# Designing a minibinder against a putative pre-16S rRNA nuclease

The target is a putative pre-16S rRNA nuclease from Calditrichota.

Target sequence: MTHIILALDIGHVRIGVAVSDALGMLAHPVTTLKARPDGSVPLEQLQKLIDEKGATRLVVGLPLTLKGEKSRQTVNVEKQIEYLKKHLNIPVETMDERLSTRLAGEQLRAAGKKASQNRHIIDQMAAVNILQLYLDKQQMKRRIS

Starting binder: DELEEIIRYLRRQFASLVEYFAKAFKEIGPDDKDAGEYLRATFRYREERYRERYEELEREAEQ

Here is the predicted structure of the unmutated complex.
Amino acid sequence: MTHIILALDIGHVRIGVAVSDALGMLAHPVTTLKARPDGSVPLEQLQKLIDEKGATRLVVGLPLTLKGEKSRQTVNVEKQIEYLKKHLNIPVETMDERLSTRLAGEQLRAAGKKASQNRHIIDQMAAVNILQLYLDKQQMKRRIS
Amino acid sequence: DELEEIIRYLRRQFASLVEYFAKAFKEIGPDDKDAGEYLRATFRYREERYRERYEELEREAEQ
Repeated sequence: MTHIILALDIGHVRIGVAVSDALGMLAHPVTTLKARPDGSVPLEQLQKLIDEKGATRLVVGLPLTLKGEKSRQTVNVEKQIEYLKKHLNIPVETMDERLSTRLAGEQLRAAGKKASQNRHIIDQMAAVNILQLYLDKQQMKRRIS
Repeated sequence: DELEEIIRYLRRQFASLVEYFAKAFKEIGPDDKDAGEYLRATFRYREERYRERYEELEREAEQ
């Protein structure tokens, strides 16, 4: 039986959400959640999505600078990951966002998030890219074993 | 057989992505160039993954 996987792109205002198909081949955009006023992930809304999609794993993008340094956003995301691990009953894993945006261009993503009136779409695409990289990595492991 | 069913499933999944991206391109519009370029790059990556998996499954079915 395959596992359905959700992925998050956590921002301080908006959180992009993506989901895998049942066979783990392609990532699909789902929605954009609004962070709580304190910047935390809205756990009740996330749990509803987990239940509705039948997700068995959560993947969270970890935003490092291009040089691999932790930023204030990195620290916030790490805090949210710890929060999610404490409150969710499914595994929570991370993906380095630099790897997921290599083909899509981190500069294009950042410029779109700053200037765009369509930030919710950009956030969903970021989550899709994170999840697709994760799925590709899992697919490669299956062929090797 | 099972491989043919998986290939059909993959086609349906990609068709669903095409529909989403077409709507997203219309919603963004032509004036938001940075969002448009990001969306195009993201779709291109999805298309590459689809094609690669499709070709892998086709090779396996020929064996």

Every structure and binding change here is a computed prediction, not a measurement.

## I to Q at position 6, Y to W at 20, R to Y at 53

Q: Binder I6 touches target L23. Binder Y20 contacts target P29, Q124 and M125, while binder R53 meets target M25 and forms a salt bridge with D136. What is the expected affinity change?

A: A predicted increase, so this candidate becomes the parent for further changes. Q6 keeps its contact, W20 loses the hydrogen bond to target Q124, and Y53 hydrogen-bonds to target D136 while touching M25 and Q139. Added aromatic surface may help, but no single change can take credit.

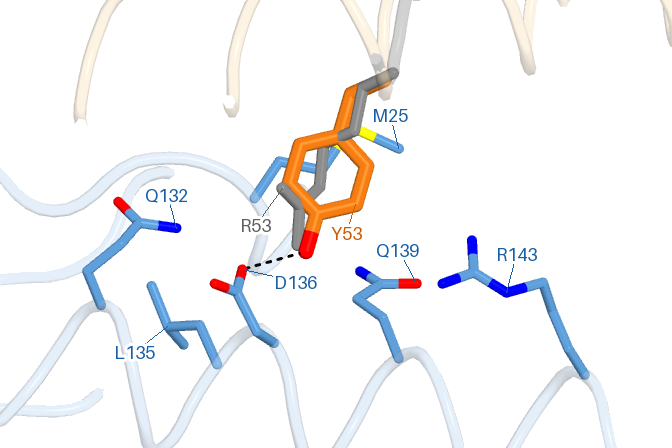
R to Y at position 53, old side chain gray and new orange, with target M25, D136 and Q139 in blue. The close-ups each come from a single predicted structure, whose polar contacts are dashed; a bond that most other predictions lack is treated as absent in the text.

## Q to Y at position 13

Q: Binder Q13 touches target D21 and hydrogen-bonds to H28. Is tyrosine better, worse or the same?

A: Worse, by prediction. Y13 gains hydrogen bonds to the target backbone at V19, D21 and L26 but loses the bond to H28. The ring may shift the fit, since binder Y53 also loses its bond to target D136.

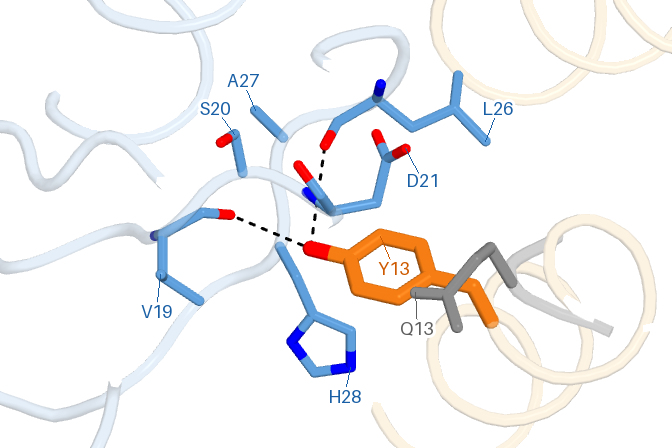
Q to Y at position 13, with target V19, D21, L26 and H28.

## D to G at position 32

Q: D32, in the binder's loop, hydrogen-bonds to target S116, N118 and the Q117 backbone. Is it true that glycine leaves binding unaffected?

A: No, predicted binding drops sharply, and the candidate cannot be placed reliably. Glycine probably removes an anchor and loosens the turn between the helices.

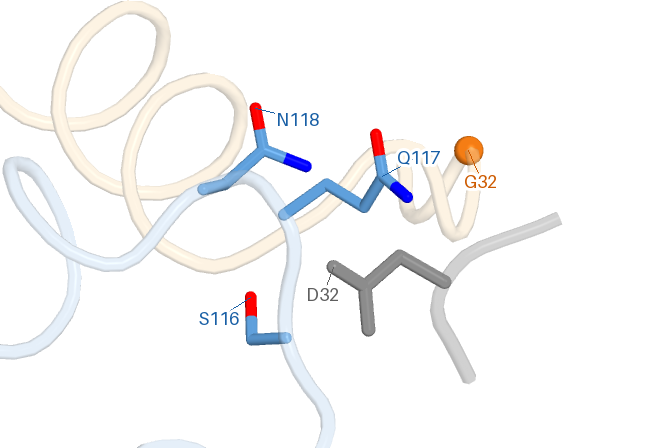
D to G at position 32, overlaid on the parent's pose, with target S116, Q117 and N118.

## L to D at position 10, E to N at 37, E to K at 56

Q: Binder L10 rests against target M25 and L26, binder E37 touches target L108, and binder E56 pairs with target R143. What would you expect from these changes?

A: Expect much weaker binding. N37 only grazes target L108, while D10 and K56 face like charges, target D21 and R143 respectively. Repulsion and lost hydrophobic contact probably both contribute.

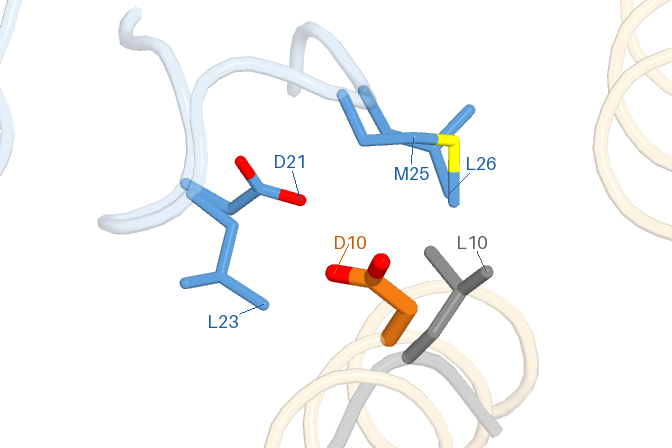
L to D at position 10, with target D21, M25 and L26.

## L to F at position 17

Q: L17, on the binder's first helix, lies against target L26 and H28. What affinity change is expected with phenylalanine?

A: A large predicted decrease. F17 meets target P29 and M125 instead, and binder F21 loses contact with M125. The ring seems too bulky for leucine's space.

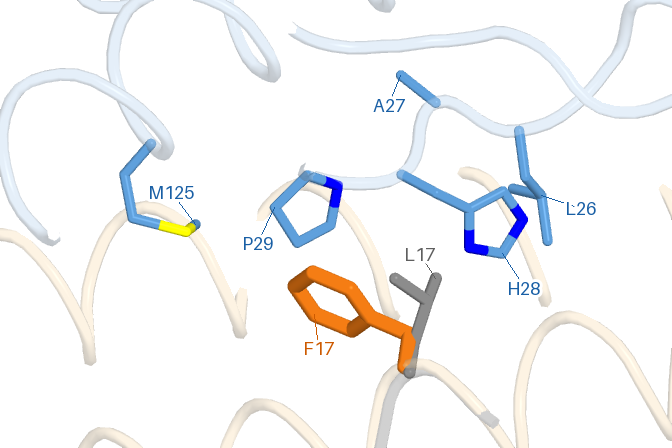
L to F at position 17, with target L26, H28, P29 and M125.

## W to M at position 20, Y to R at 45

Q: Binder W20 covers target P29 and M125. Binder Y45 touches target L103 and Q132 and hydrogen-bonds to D136. Is this candidate better, worse or the same as the parent?

A: It is predicted to be worse. M20 trades target M125 for H28, and R45 merely brushes target G105 and N129. Losing either ring could be responsible.

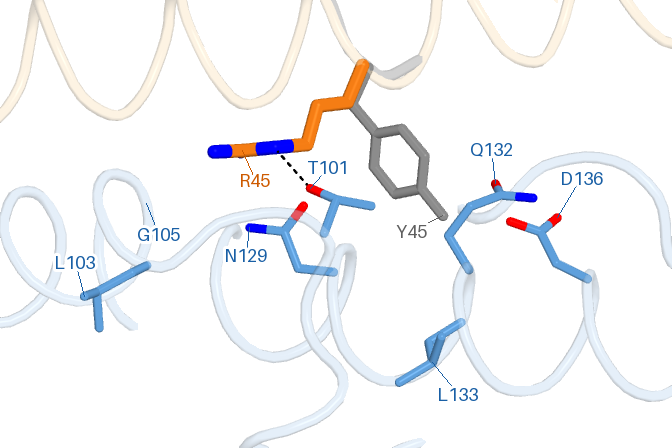
Y to R at position 45, with target L103, Q132 and D136.

## A to K at position 35

Q: A35, early in the binder's second helix, touches target I122. Would lysine leave binding unaffected?

A: No, modelled binding drops. K35 additionally reaches target G112 and the Q117 backbone, but binder D32 loses its bonds to target S116 and N118. The new contacts apparently displace more useful ones.

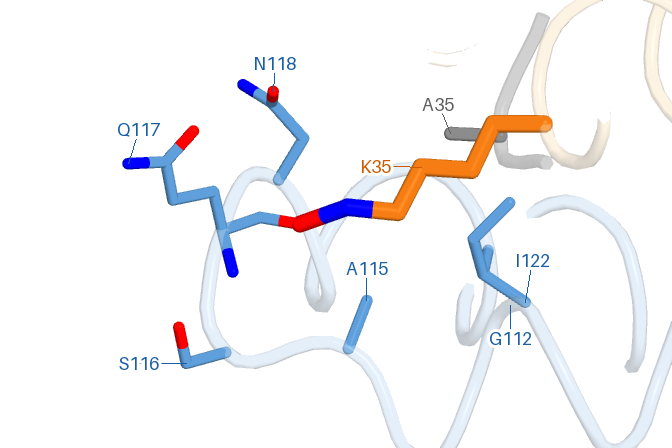
A to K at position 35, with target G112, Q117 and I122.

## Q to R at position 13, R to E at 49, E to K at 56

Q: Binder Q13 hydrogen-bonds to target H28, while binder R49 and E56 form salt bridges with target D136 and R143 respectively. What would you expect here?

A: Expect far weaker binding. R13 loses the hydrogen bond, E49 brings negative charge near target D136, and K56 finds no lasting contact. Repulsion at position 49 is a plausible contributor.

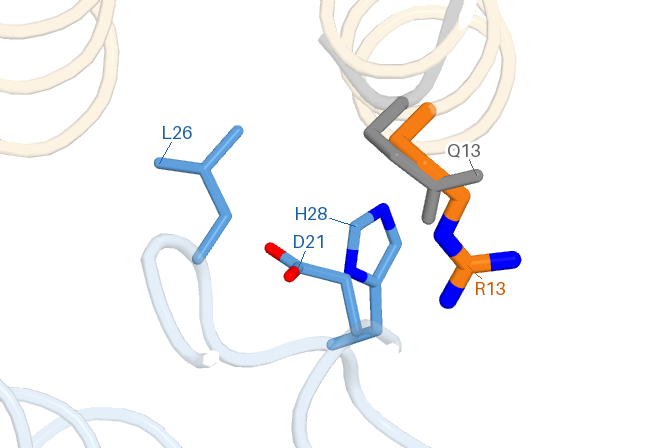
Q to R at position 13, with target D21 and H28.

## F to Y at position 14, L to M at 17

Q: Binder F14 grazes target L26, and binder L17 sits against target L26 and H28. How is affinity expected to change?

A: A steep fall is predicted. Y14 has no stable partner, and M17 only skims target H28. As with phenylalanine at 17, leucine's contact with target L26 disappears, suggesting that shape matters, though Y14 may share the blame.

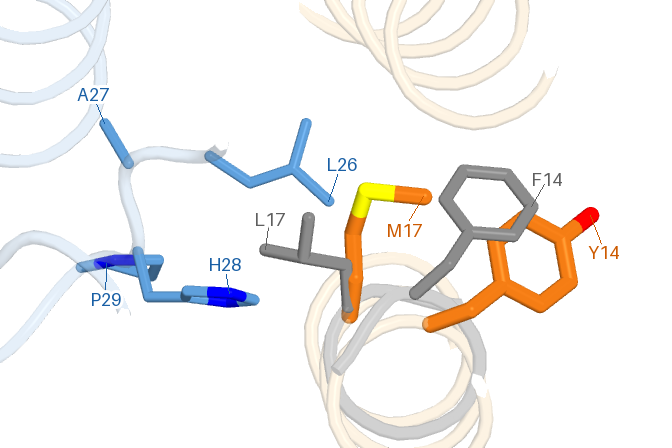
F to Y at position 14 and L to M at 17, with target L26 and H28.

## W to I at position 20, D to F at 32, Y to N at 45

Q: Binder W20 meets target P29 and M125, binder D32 holds the target's S116–N118 loop, and binder Y45 contacts target L103, Q132 and D136. Better, worse or the same?

A: Far worse in the prediction, with no dependable bound structure. Both candidates lacking D32 share this result, which hints at its importance, but two aromatic contacts are also replaced here.

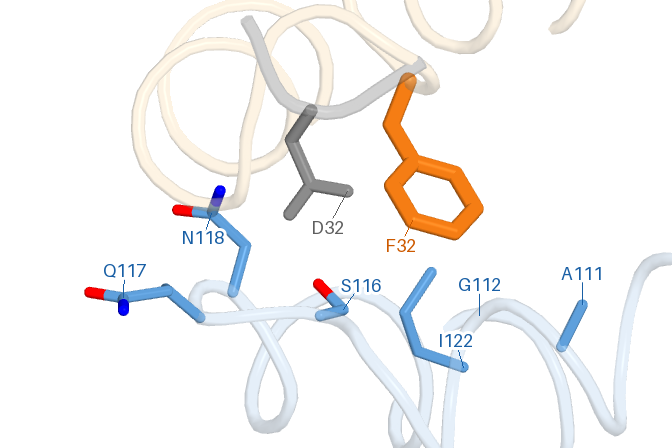
D to F at position 32, overlaid on the parent's pose, with target S116, Q117 and N118.

## Y to D at position 50

Q: Y50, on the binder's second helix, touches target L26. Is it true that aspartate makes no difference?

A: No, computed binding falls greatly. D50 hardly reaches target L26, and binder L17 loses that contact too. A short, charged side chain probably suits this hydrophobic spot poorly.

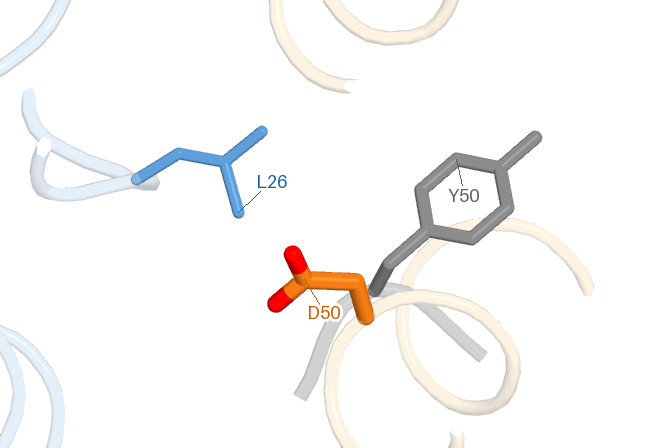
Y to D at position 50, with target L26.

## L to I at position 17, Y to P at 45

Q: Binder L17 contacts target L26 and H28, and binder Y45 contacts target L103, Q132 and D136. What would you expect from this pair?

A: Expect much weaker binding. I17 keeps leucine's partners, whereas P45 makes no consistent contact. Proline, which also tends to disrupt helices, is the likelier cause, although isoleucine is not tested alone.

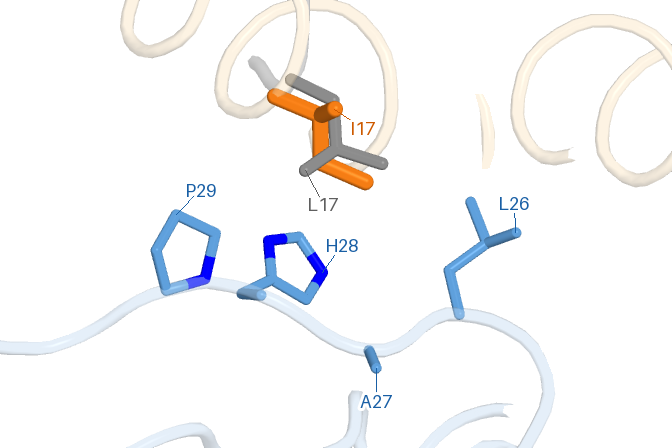
L to I at position 17, with target L26 and H28.

## E to M at position 56

Q: E56, late in the binder's second helix, forms a salt bridge with target R143. What is the expected affinity change with methionine?

A: A predicted increase, making this the new parent. M56 still lies against target R143, so the salt bridge appears dispensable. Methionine may suit arginine's hydrocarbon stem, but the contacts do not clearly explain the gain.

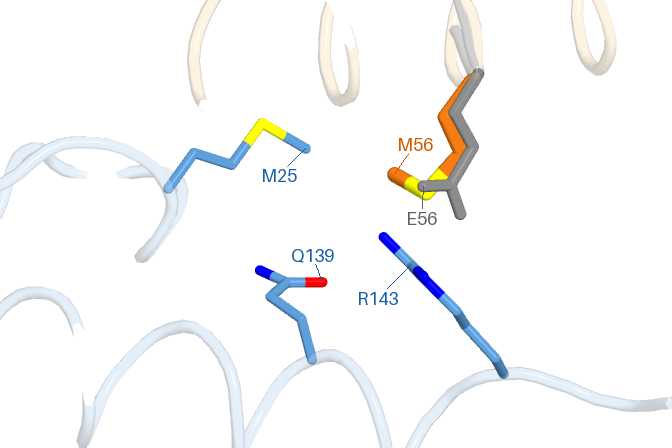
E to M at position 56, with target M25, Q139 and R143.

## T to S at position 42, R to I at 46

Q: Binder T42 touches target M125, binder R46 touches target V128 and Q132, and both hydrogen-bond to target N129. Is the candidate better, worse or the same?

A: Better, by prediction, and both changes join the parent. S42 preserves threonine's contacts, while I46 only brushes target L26, M125 and V128. Binder W20 and L39 now reach target I121, so smaller side chains may let the helices settle more favorably.

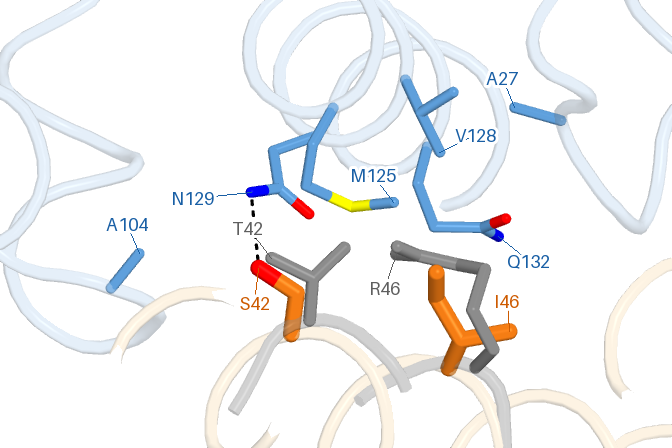
T to S at position 42 and R to I at 46, with target M125, V128 and N129.

## Y to F at position 38

Q: Binder Y38 nestles among target A104, L108, R109, I122 and M125 and hydrogen-bonds to N129. Would removing its hydroxyl leave binding unaffected?

A: Yes, predicted binding is essentially unchanged, and the parent keeps Y38. F38 loses the hydrogen bond and touches target L108, I122, M125 and A126. The ring probably does most of the work.

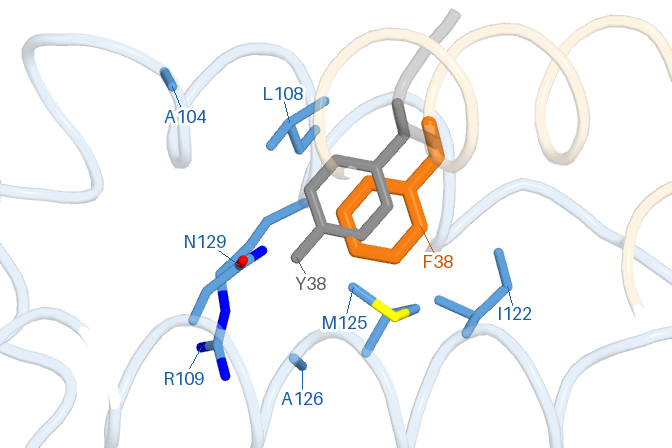
Y to F at position 38, with target L108, I122, M125 and N129.

## F to E at position 14, E to D at 27, D to L at 34

Q: Binder F14 skims target L26, binder E27 hydrogen-bonds to target H120 and touches I121, and binder D34 meets target A111. What would you expect?

A: Expect far weaker binding. L34 adds target G112, but E14 lacks a steady partner and D27 loses the bond to target H120. The shorter reach at 27, or new charge near target L26, could be responsible.

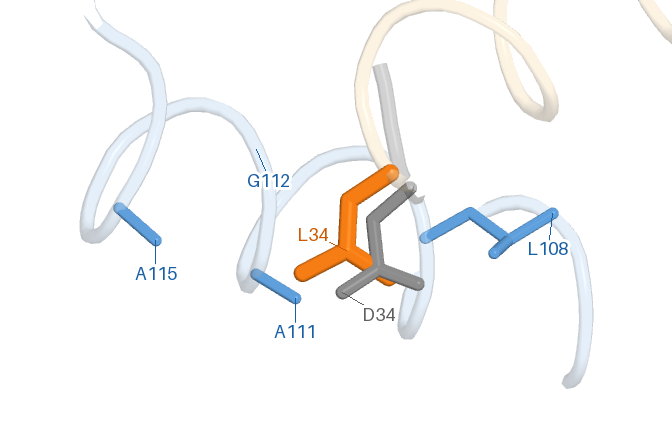
D to L at position 34, with target A111 and G112.

## L to A at position 10, W to Y at 20

Q: Binder L10 covers target M25 and L26, and binder W20 covers target P29, I121 and M125. What is the expected affinity change?

A: A large predicted decrease. A10 loses target L26, and Y20 regains the bond to target Q124 but gives up I121. Reduced hydrophobic contact at either position is a likely reason.

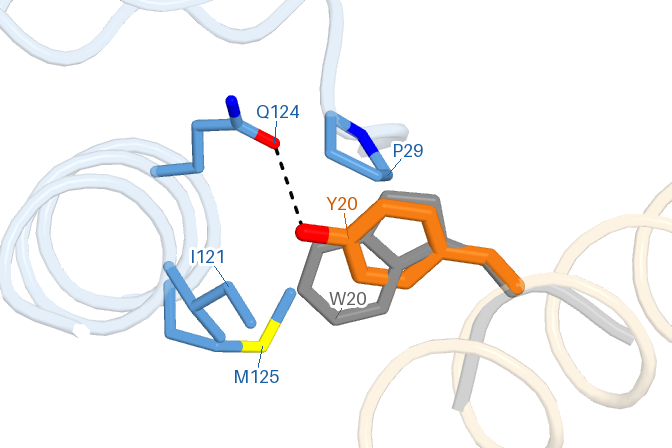
W to Y at position 20, with target P29, I121, Q124 and M125.

## The final design

The best design carries I to Q at position 6, Y to W at 20, T to S at 42, R to I at 46, R to Y at 53 and E to M at 56. It is predicted to bind far better than the starting binder, with a confidently modelled interface.

Final sequence: DELEEQIRYLRRQFASLVEWFAKAFKEIGPDDKDAGEYLRASFRYIEERYREYYEMLEREAEQ

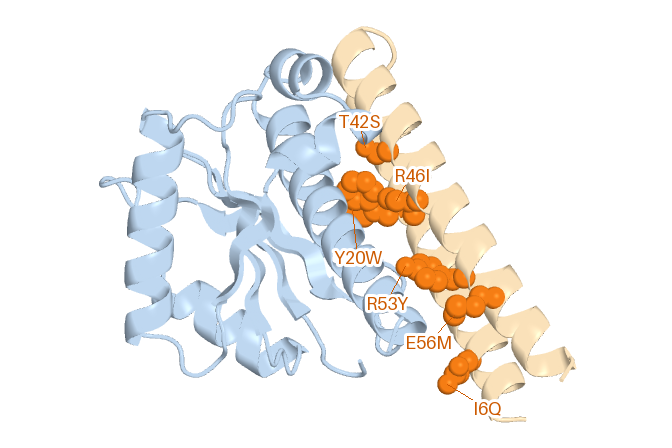
The final complex, target pale blue and binder pale orange, with changed side chains as orange spheres.

## What this target wants

The predictions favor hydrophobic cover over target M25 and L26, supplied by binder L10, L17, Y50 and Y53. They also favor aromatic rings at binder position 20, over target P29, I121 and M125, and at 45, beside target L103 and Q132. At 38, tyrosine and phenylalanine serve about equally.

The favored polar contacts are binder D32 with the target loop around N118, binder Q13 with target H28 and, less certainly, binder E27 with target H120 and binder R49 with target D136. Methionine is preferred to glutamate at 56, and S42 with I46 is favored as a pair.

The predictions argue against replacing binder D32, adding bulk at 13, 17 or 35, and placing aspartate at 50. Combined changes also cast suspicion on acidic residues at 10 or 49, lysine at 56 and proline at 45.